Designing a minibinder against a bacterial SnoaL-like protein

Our target is a bacterial SnoaL-like domain-containing protein: MLFENQGRKNIGIIEAWVDAFNRADAQLLASLYAEGATNHLMMQQPVIGRSNIREAFQQEFEEAQMFCIIEKIEGENHWATLEWKDPNGLKGHGYFEIKDEKIVFQRGYWDKLSFLHFHSPNQSRN

We start from this 64-residue minibinder: PKSPKQIEAERLEYILRLMERMAPGVLEEEDVPDEEPEDPGEFSKKEMKEFMIYIRERLERLLQ

This is the structural model for those sequences.
Amino acid sequence: MLFENQGRKNIGIIEAWVDAFNRADAQLLASLYAEGATNHLMMQQPVIGRSNIREAFQQEFEEAQMFCIIEKIEGENHWATLEWKDPNGLKGHGYFEIKDEKIVFQRGYWDKLSFLHFHSPNQSRN
Amino acid sequence: PKSPKQIEAERLEYILRLMERMAPGVLEEEDVPDEEPEDPGEFSKKEMKEFMIYIRERLERLLQ
């Protein structure tokens, strides 16, 4: 019997997540989540449940053509992480808990240092 | 099809709307408290205001 590395499987799930996100395919994206999953992205209220996650992504995709560029994925037995950027230079970090090859919990953060260091609004007063 | 500039503007507008929904009226507050958030990965109100100002300025430059 051949055991696959669970970390490699979890990396593959995150790669599928990014592919579905970049296709703006809310149904495909939601299929990667467990029925009772929680998704808590930066600057948003937590979204609970696969159906609600699908609707939230559908609404986002209707508002803007977002795009996620992978910088790094790490996978372990029960979780994975994603370091990403967007075409505007915003960077972020995603944390995913995975059970039975489905995302059960996701937390996302934007990288504040990428904004605060590169954007000093008070410098332009002069 | 939308130009790259239009796509970028829509992304920035969406981000700005998102932040306004989560922190209504913060852009209009003159004296925002400098309090640390419970989760250090989240933005404080002050950081949110600074970021929203940056996004608005970038959007203005883009649409000139």
């Amino acid at each position: 019997m051949l055991f696959e590395n669970q970390g490699r499987k979890n990396i593959g799930i995150i790669e599928a997540w990014v592919d579905a996100f970049n296709r703006a395919d809310a149904q495909l994206l939601a299929s990667l989540y467990a029925e009772g999953a929680t998704n808590h992205l930066m600057m948003q209220q937590p979204v609970i449940g696969r159906s609600n996650i699908r609707e939230a992504f559908q609404q986002e995709f209707e508002e803007a053509q977002m795009f996620c560029i992978i910088e790094k994925i790490e996978g372990e037995n029960h979780w994975a992480t994603l370091e990403w950027k967007d075409p505007n230079g915003l960077k972020g970090h995603g944390y995913f808990e995975i059970k039975d090859e489905k995302i059960v919990f996701q937390r996302g953060y934007w990288d504040k240092l990428s904004f605060l260091h590169f954007h000093s609004p008070n410098q332009s007063r002069n | 099809p939308k130009s790259p500039k239009q796509i970028e503007a829509e992304r920035l507008e969406y981000i700005l709307r998102l932040m306004e929904r989560m922190a209504p009226g913060v852009l209009e507050e003159e004296d925002v408290p400098d309090e640390e958030p419970e989760d250090p990965g989240e933005f404080s109100k002050k950081e949110m205001k600074e970021f929203m100002i940056y996004i608005r300025e970038r959007l203005e430059r883009l649409l000139q």

The site combines the target's hydrophobic Met42, Met43, Trp110 and Phe115 with its charged Glu63, Arg107 and Lys112. The binder meets it with two helices and the loop between them.

All the structures and binding effects we discuss are predicted by computer, and none is measured. Each step mutates the best binder so far, which we call the parent sequence.

We begin in the first helix with Glu10 to Lys and Leu18 to Ser. Glu10 grazes target Glu63 and Ala64, while Leu18 rests against target Gln44 and Trp110. Computed binding goes down sharply. No reliable bound arrangement emerges, perhaps because serine cannot cover the tryptophan, though either mutation could be responsible.

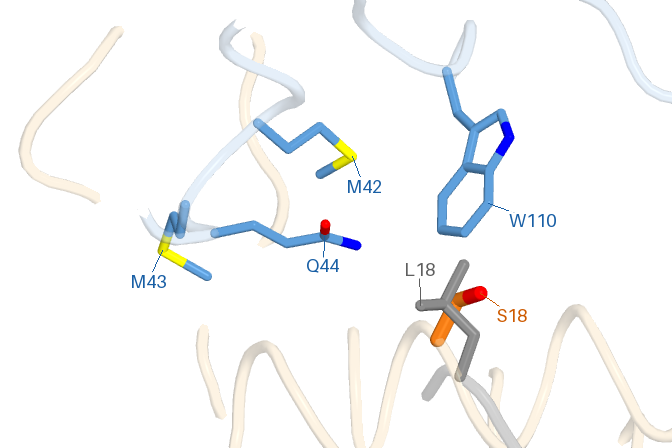
Leu18 to Ser, with the old side chain gray, the new one orange, and target Met42, Met43, Gln44 and Trp110 blue. Throughout, dashed lines are the polar contacts of just the one model drawn; some don't hold up in repeat predictions, and the text doesn't count them.

Next is Met48 to Leu, in the second helix, where methionine touches target Met43. The swap is predicted to be harmless but no better, so we leave it behind. Leucine loses that contact, while new ones elsewhere, including a salt bridge from binder Arg21 to target Glu63, may compensate.

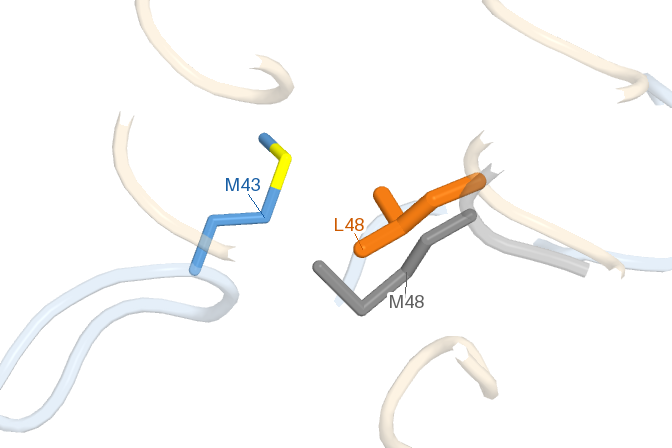
Met48 to Leu beside target Met43.

Now we pair Arg11 to Phe with Phe43 to Asp. Arg11 hydrogen-bonds to the backbone of target Gln65 and lies against Met66 and Pro87; Phe43, in the loop, contacts target Met42, Trp110 and Lys112. The result is a predicted loss. The binder docks differently, with Phe11 against target Lys91, Gly92, His93 and Tyr109 and Asp43 disengaged, suggesting that an anchor is gone.

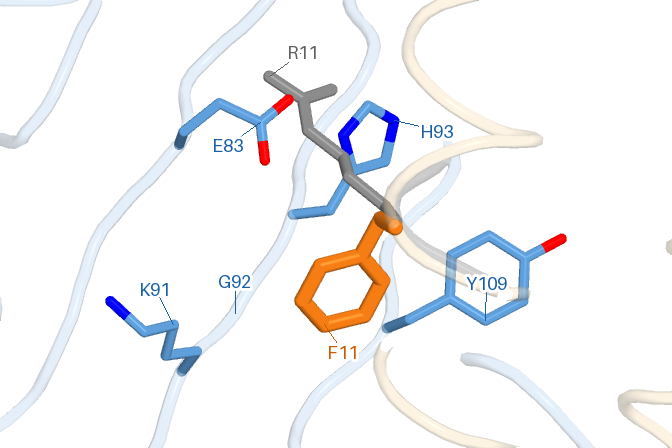
Arg11 to Phe near target Lys91, His93 and Tyr109, with the old binder laid onto the new pose.

What about Arg11 to Leu alone, at that Gln65 contact? This is expected to reduce affinity greatly. No convincing pose remains, plausibly because leucine lacks arginine's reach and hydrogen bonding.

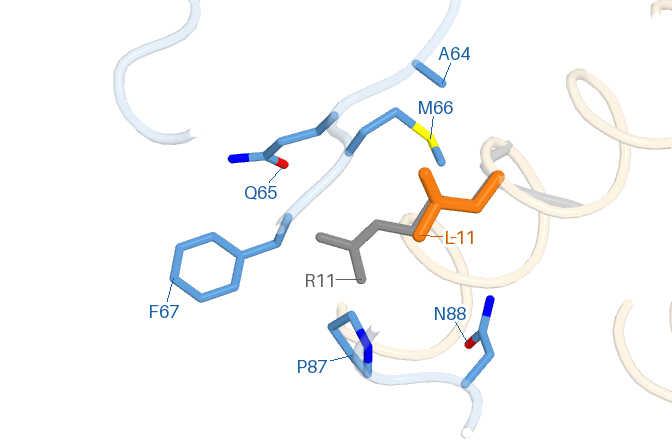
Arg11 to Leu, laid onto the earlier pose near target Gln65, Met66 and Pro87.

In the second helix we try Tyr54 to Asn and Arg56 to Lys. Tyr54 leans on target Phe115 and His119, while Arg56 has no lasting contact. Computed binding goes up, and both mutations enter the parent sequence. Asn54 keeps His119, Lys56 stays free, and binder Leu12, Tyr14 and Ile15 gain target Phe118, Met66 and Phe115, respectively. Removing the bulky ring may let the helices settle, though neither mutation is tested alone.

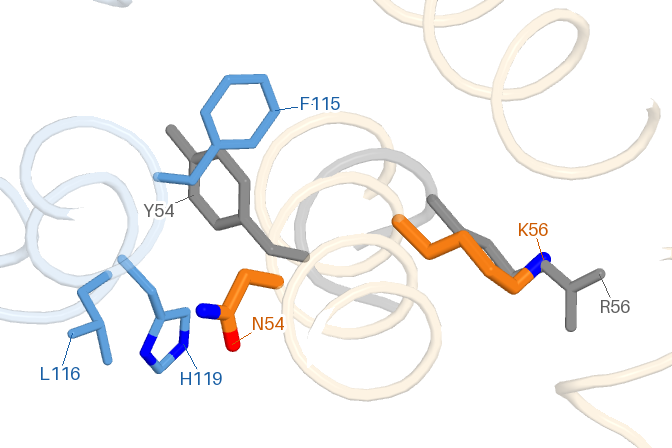
Tyr54 to Asn and Arg56 to Lys, with target Phe115, Leu116 and His119.

The next step combines Phe43 to Leu with binder Glu60 to Lys. Phe43 now sits among target Met42, Met43, Lys112 and Phe115; the glutamate is off the interface. This pair underperforms in silico. Leu43 retains only Lys112, and both helices lose contacts with Phe115, suggesting that leucine underfills the space.

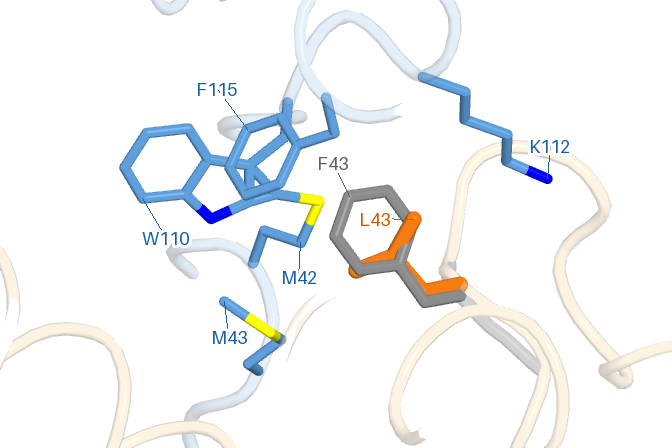
Phe43 to Leu among target Met42, Met43, Lys112 and Phe115.

Consider Phe51 to Leu with Asn54 to Thr. Phe51 touches target Phe115 and Leu116, and Asn54 touches target His119. Computed binding goes down. Thr54 keeps His119, but Leu51 lets go of Leu116 and the first helix sheds some contacts, which may explain the decline.

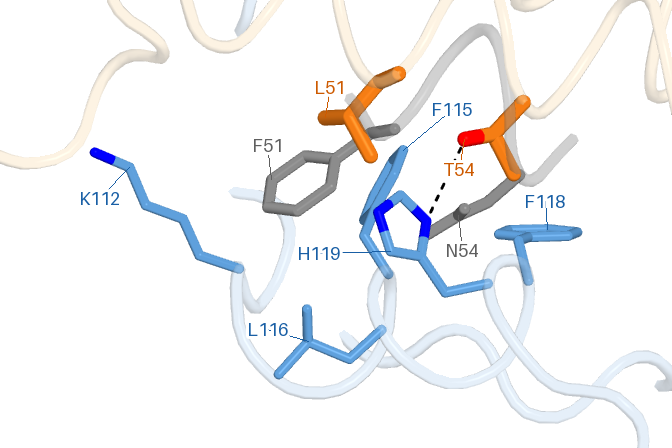
Phe51 to Leu and Asn54 to Thr near target Phe115, Leu116 and His119.

We then take Phe43 to Leu by itself, replacing the ring that meets both target methionines. The predicted loss is large. Leucine reaches target Lys112 and Phe115 but neither methionine, and binder Pro40 loses its backbone hydrogen bond to Lys112. The ring apparently helps seat the loop.

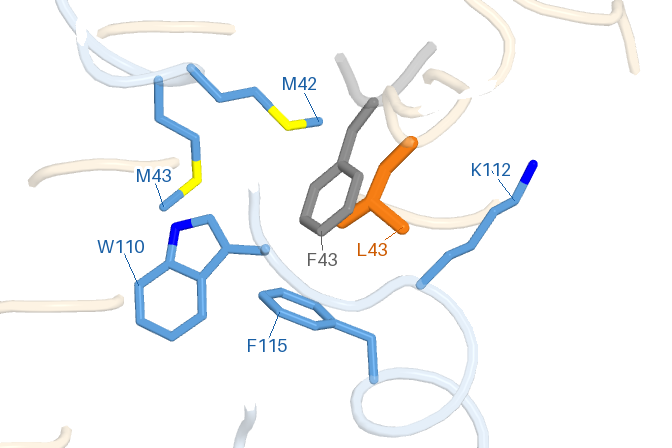
Phe43 to Leu with target Met42, Met43, Trp110, Lys112 and Phe115.

Ile55 to Phe changes a second-helix residue lying against target Phe115 and Phe118. It is predicted to be very harmful. The binder finds no dependable placement, possibly because the larger ring crowds those phenylalanines.

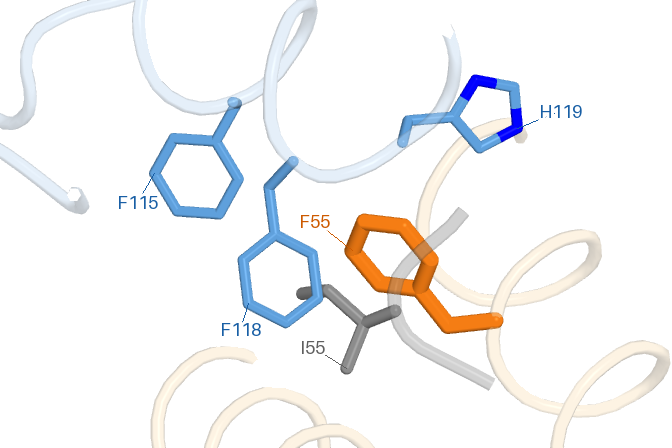
Ile55 to Phe beside target Phe115, Phe118 and His119.

Next come Tyr14 to His and Glu42 to Gln. Tyr14 hydrogen-bonds to target Glu60 and touches Glu63, Ala64 and Met66; Glu42 forms a salt bridge with target Arg107. Computed binding drops steeply. His14 hydrogen-bonds to both target glutamates but loses Met66, while Gln42 meets target Met42 and Met43 but gives up the salt bridge. Lost packing or lost charge could each be to blame.

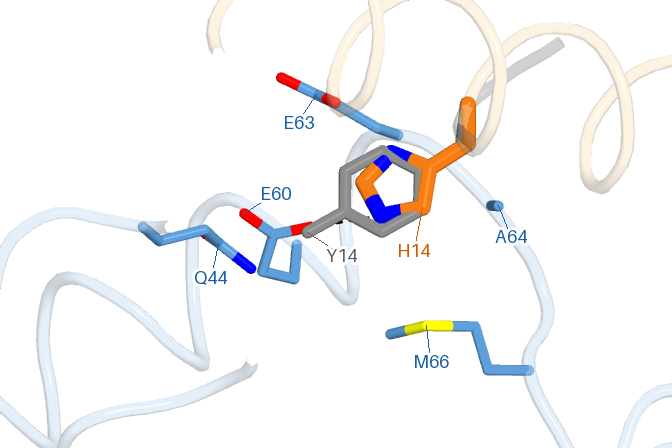
Tyr14 to His near target Glu60, Glu63, Ala64 and Met66.

Now take Arg21 to Lys, which brushes target Glu63, with Phe43 to Gln, at the methionine patch. The variant badly underperforms in silico. Its pose is unresolved, and putting a polar amide on a hydrophobic surface seems the likelier cause.

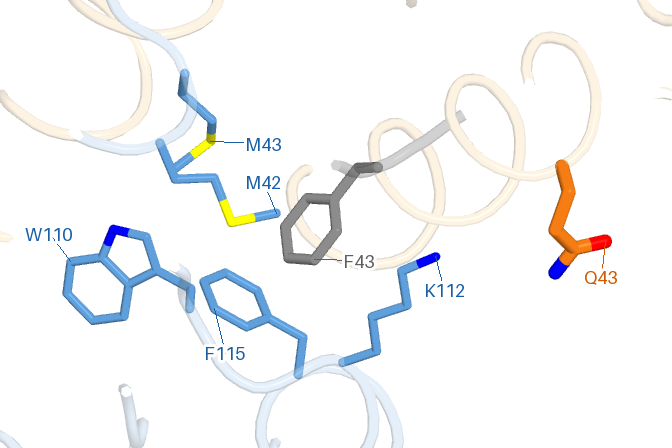
Phe43 to Gln, laid onto the earlier pose near target Met42, Met43 and Phe115.

Phe43 to Gln also appears with Asp39 to Val. This loop aspartate pairs with target Arg107 and hydrogen-bonds to Tyr109. We get a large predicted loss. No trustworthy complex forms, perhaps because the loop surrenders polar and hydrophobic anchors together.

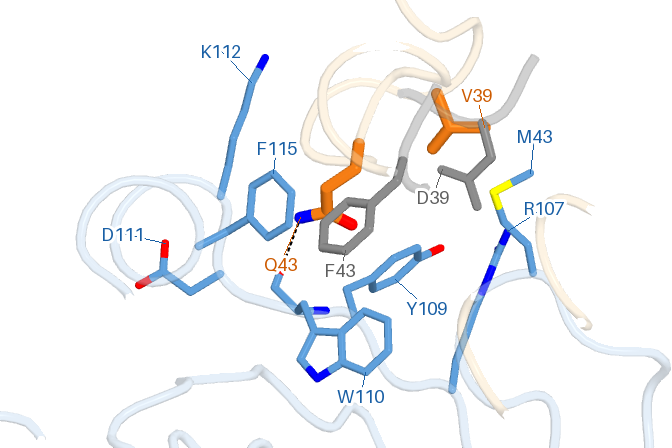
Phe43 to Gln and Asp39 to Val, with target Met43, Arg107, Tyr109 and Lys112.

Another step joins Glu10 to Ala, at the fringe of target Glu63 and Ala64, with Phe43 to Trp, between the target methionines, Lys112 and Phe115. This is expected to reduce affinity substantially. The binder's position becomes uncertain; tryptophan may be too big, although its effect is not isolated.

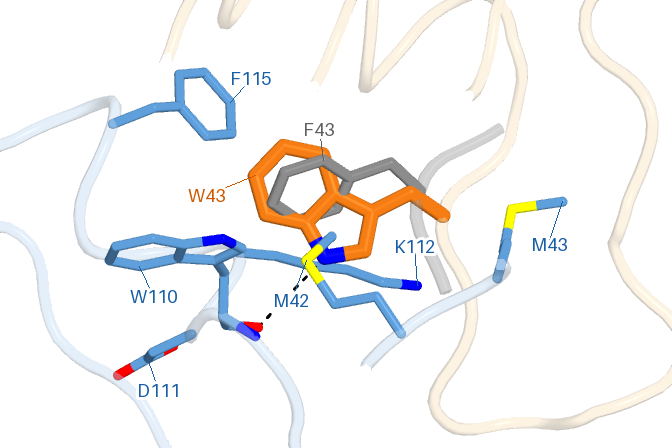
Phe43 to Trp among target Met42, Met43, Trp110 and Phe115.

We turn to Arg21 to Asn and Phe51 to Arg. Arg21 skims target Glu63, and Phe51 covers target Phe115 and Leu116. Computed binding falls a long way. There is no credible pose, and a charge on that hydrophobic patch, near target Lys112, is a plausible reason.

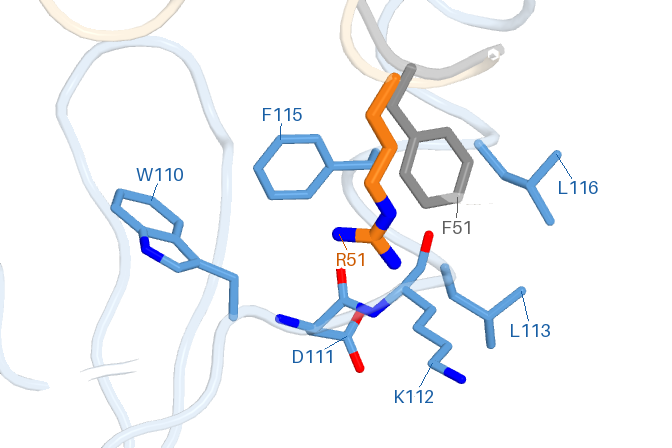
Phe51 to Arg, laid onto the earlier pose near target Lys112, Phe115 and Leu116.

Then we try Glu50 to Gln with Phe51 to Val. Glu50 has no stable partner, while Phe51 occupies the same Phe115 and Leu116 patch. This brings a predicted gain, and we carry both forward. Val51 keeps both contacts, binder Gln50 and Glu47 reach Leu116, and binder Met19 and Phe43 gain target Trp110, although Ile15 and Ile55 release Phe115. Compact valine may allow a closer fit, but glutamine could matter as much.

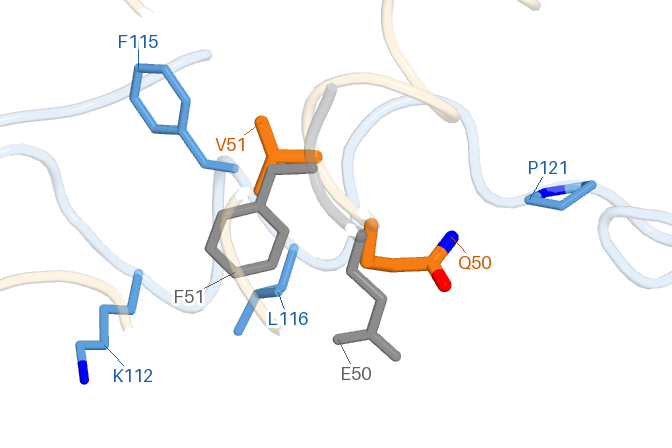
Phe51 to Val and Glu50 to Gln near target Lys112, Phe115 and Leu116.

Met19 to Ile alters a first-helix residue now touching target Trp110. The mutation is predicted to be harmful. Ile19 contacts target Phe115 instead, and binder Pro40 loses its hydrogen bond to target Lys112. Reaching the tryptophan may take methionine's longer, flexible chain.

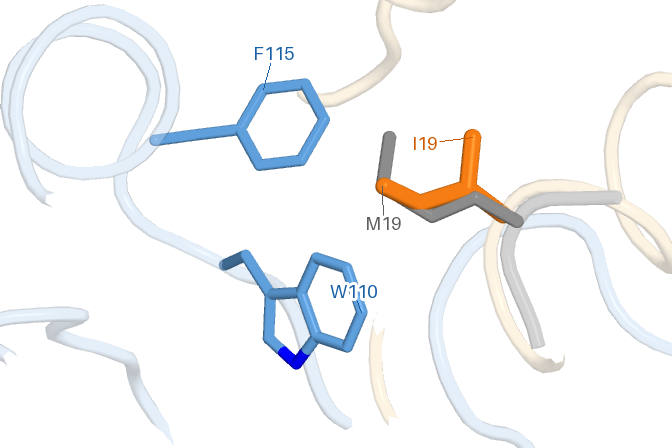
Met19 to Ile with target Trp110 and Phe115.

Now we combine Leu18 to Ile with Phe43 to Leu. Leu18 lightly touches target Gln44 and Trp110, while Phe43 meets both target methionines, Trp110, Lys112 and Phe115. Computed binding goes down. Ile18 rests on Trp110, but Leu43 holds only Lys112, again pointing to the missing ring.

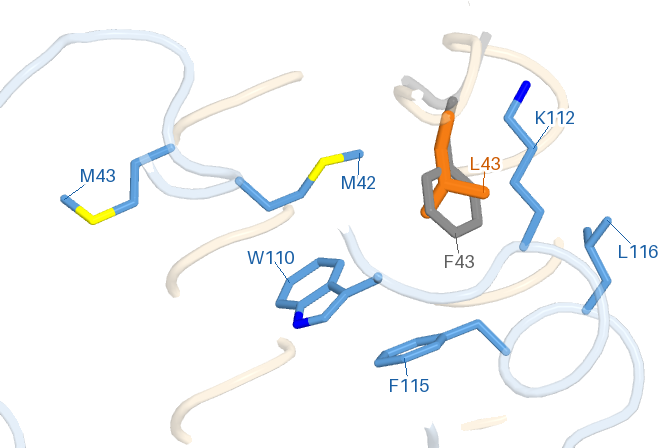
Phe43 to Leu near target Met42, Met43, Trp110 and Lys112.

We also try binder Glu60 to Lys alone, at a second-helix position with no persistent target contact. It outperforms the parent sequence in silico and is kept. Lysine makes no lasting contact either, so the contacts do not explain this result.

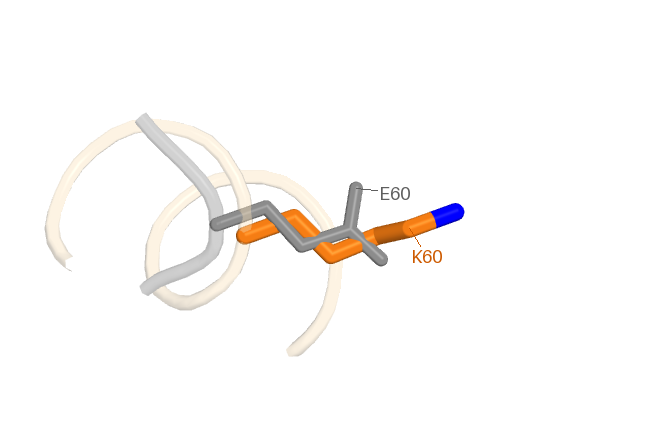
Binder Glu60 to Lys, with no target residue close enough to draw.

The best design carries Glu50 to Gln, Phe51 to Val, Tyr54 to Asn, Arg56 to Lys and Glu60 to Lys, and its computed binding is far above the starting design's: PKSPKQIEAERLEYILRLMERMAPGVLEEEDVPDEEPEDPGEFSKKEMKQVMINIKERLKRLLQ

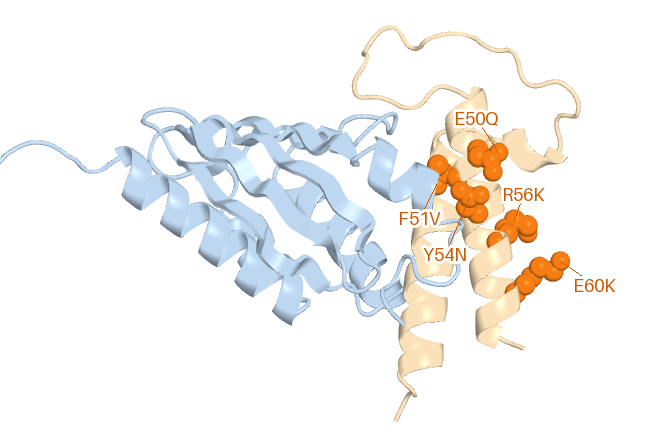
The final complex, with the target pale blue, the binder pale orange and the mutated side chains as orange spheres.

So what does this target want? On the binder's first helix, the predictions favor Arg11 reaching the backbone of target Gln65, Tyr14 combining hydrogen bonding with packing, and flexible Met19 against target Trp110. In the loop, they favor a phenyl ring at position 43 and, less certainly, acids at 39 and 42 facing target Arg107.

On the second helix, they favor modest side chains along target Phe115, Leu116 and Phe118: hydrophobic Val51 and Ile55, and neutral, polar Gln50 and Asn54, remembering that positions 50, 51 and 54 change only in paired mutations. Lys60 is preferred off the interface. The predictions argue against replacing Phe43, making position 11 hydrophobic or enlarging 55, and probably against a small polar residue at 18 or a positive charge at 51.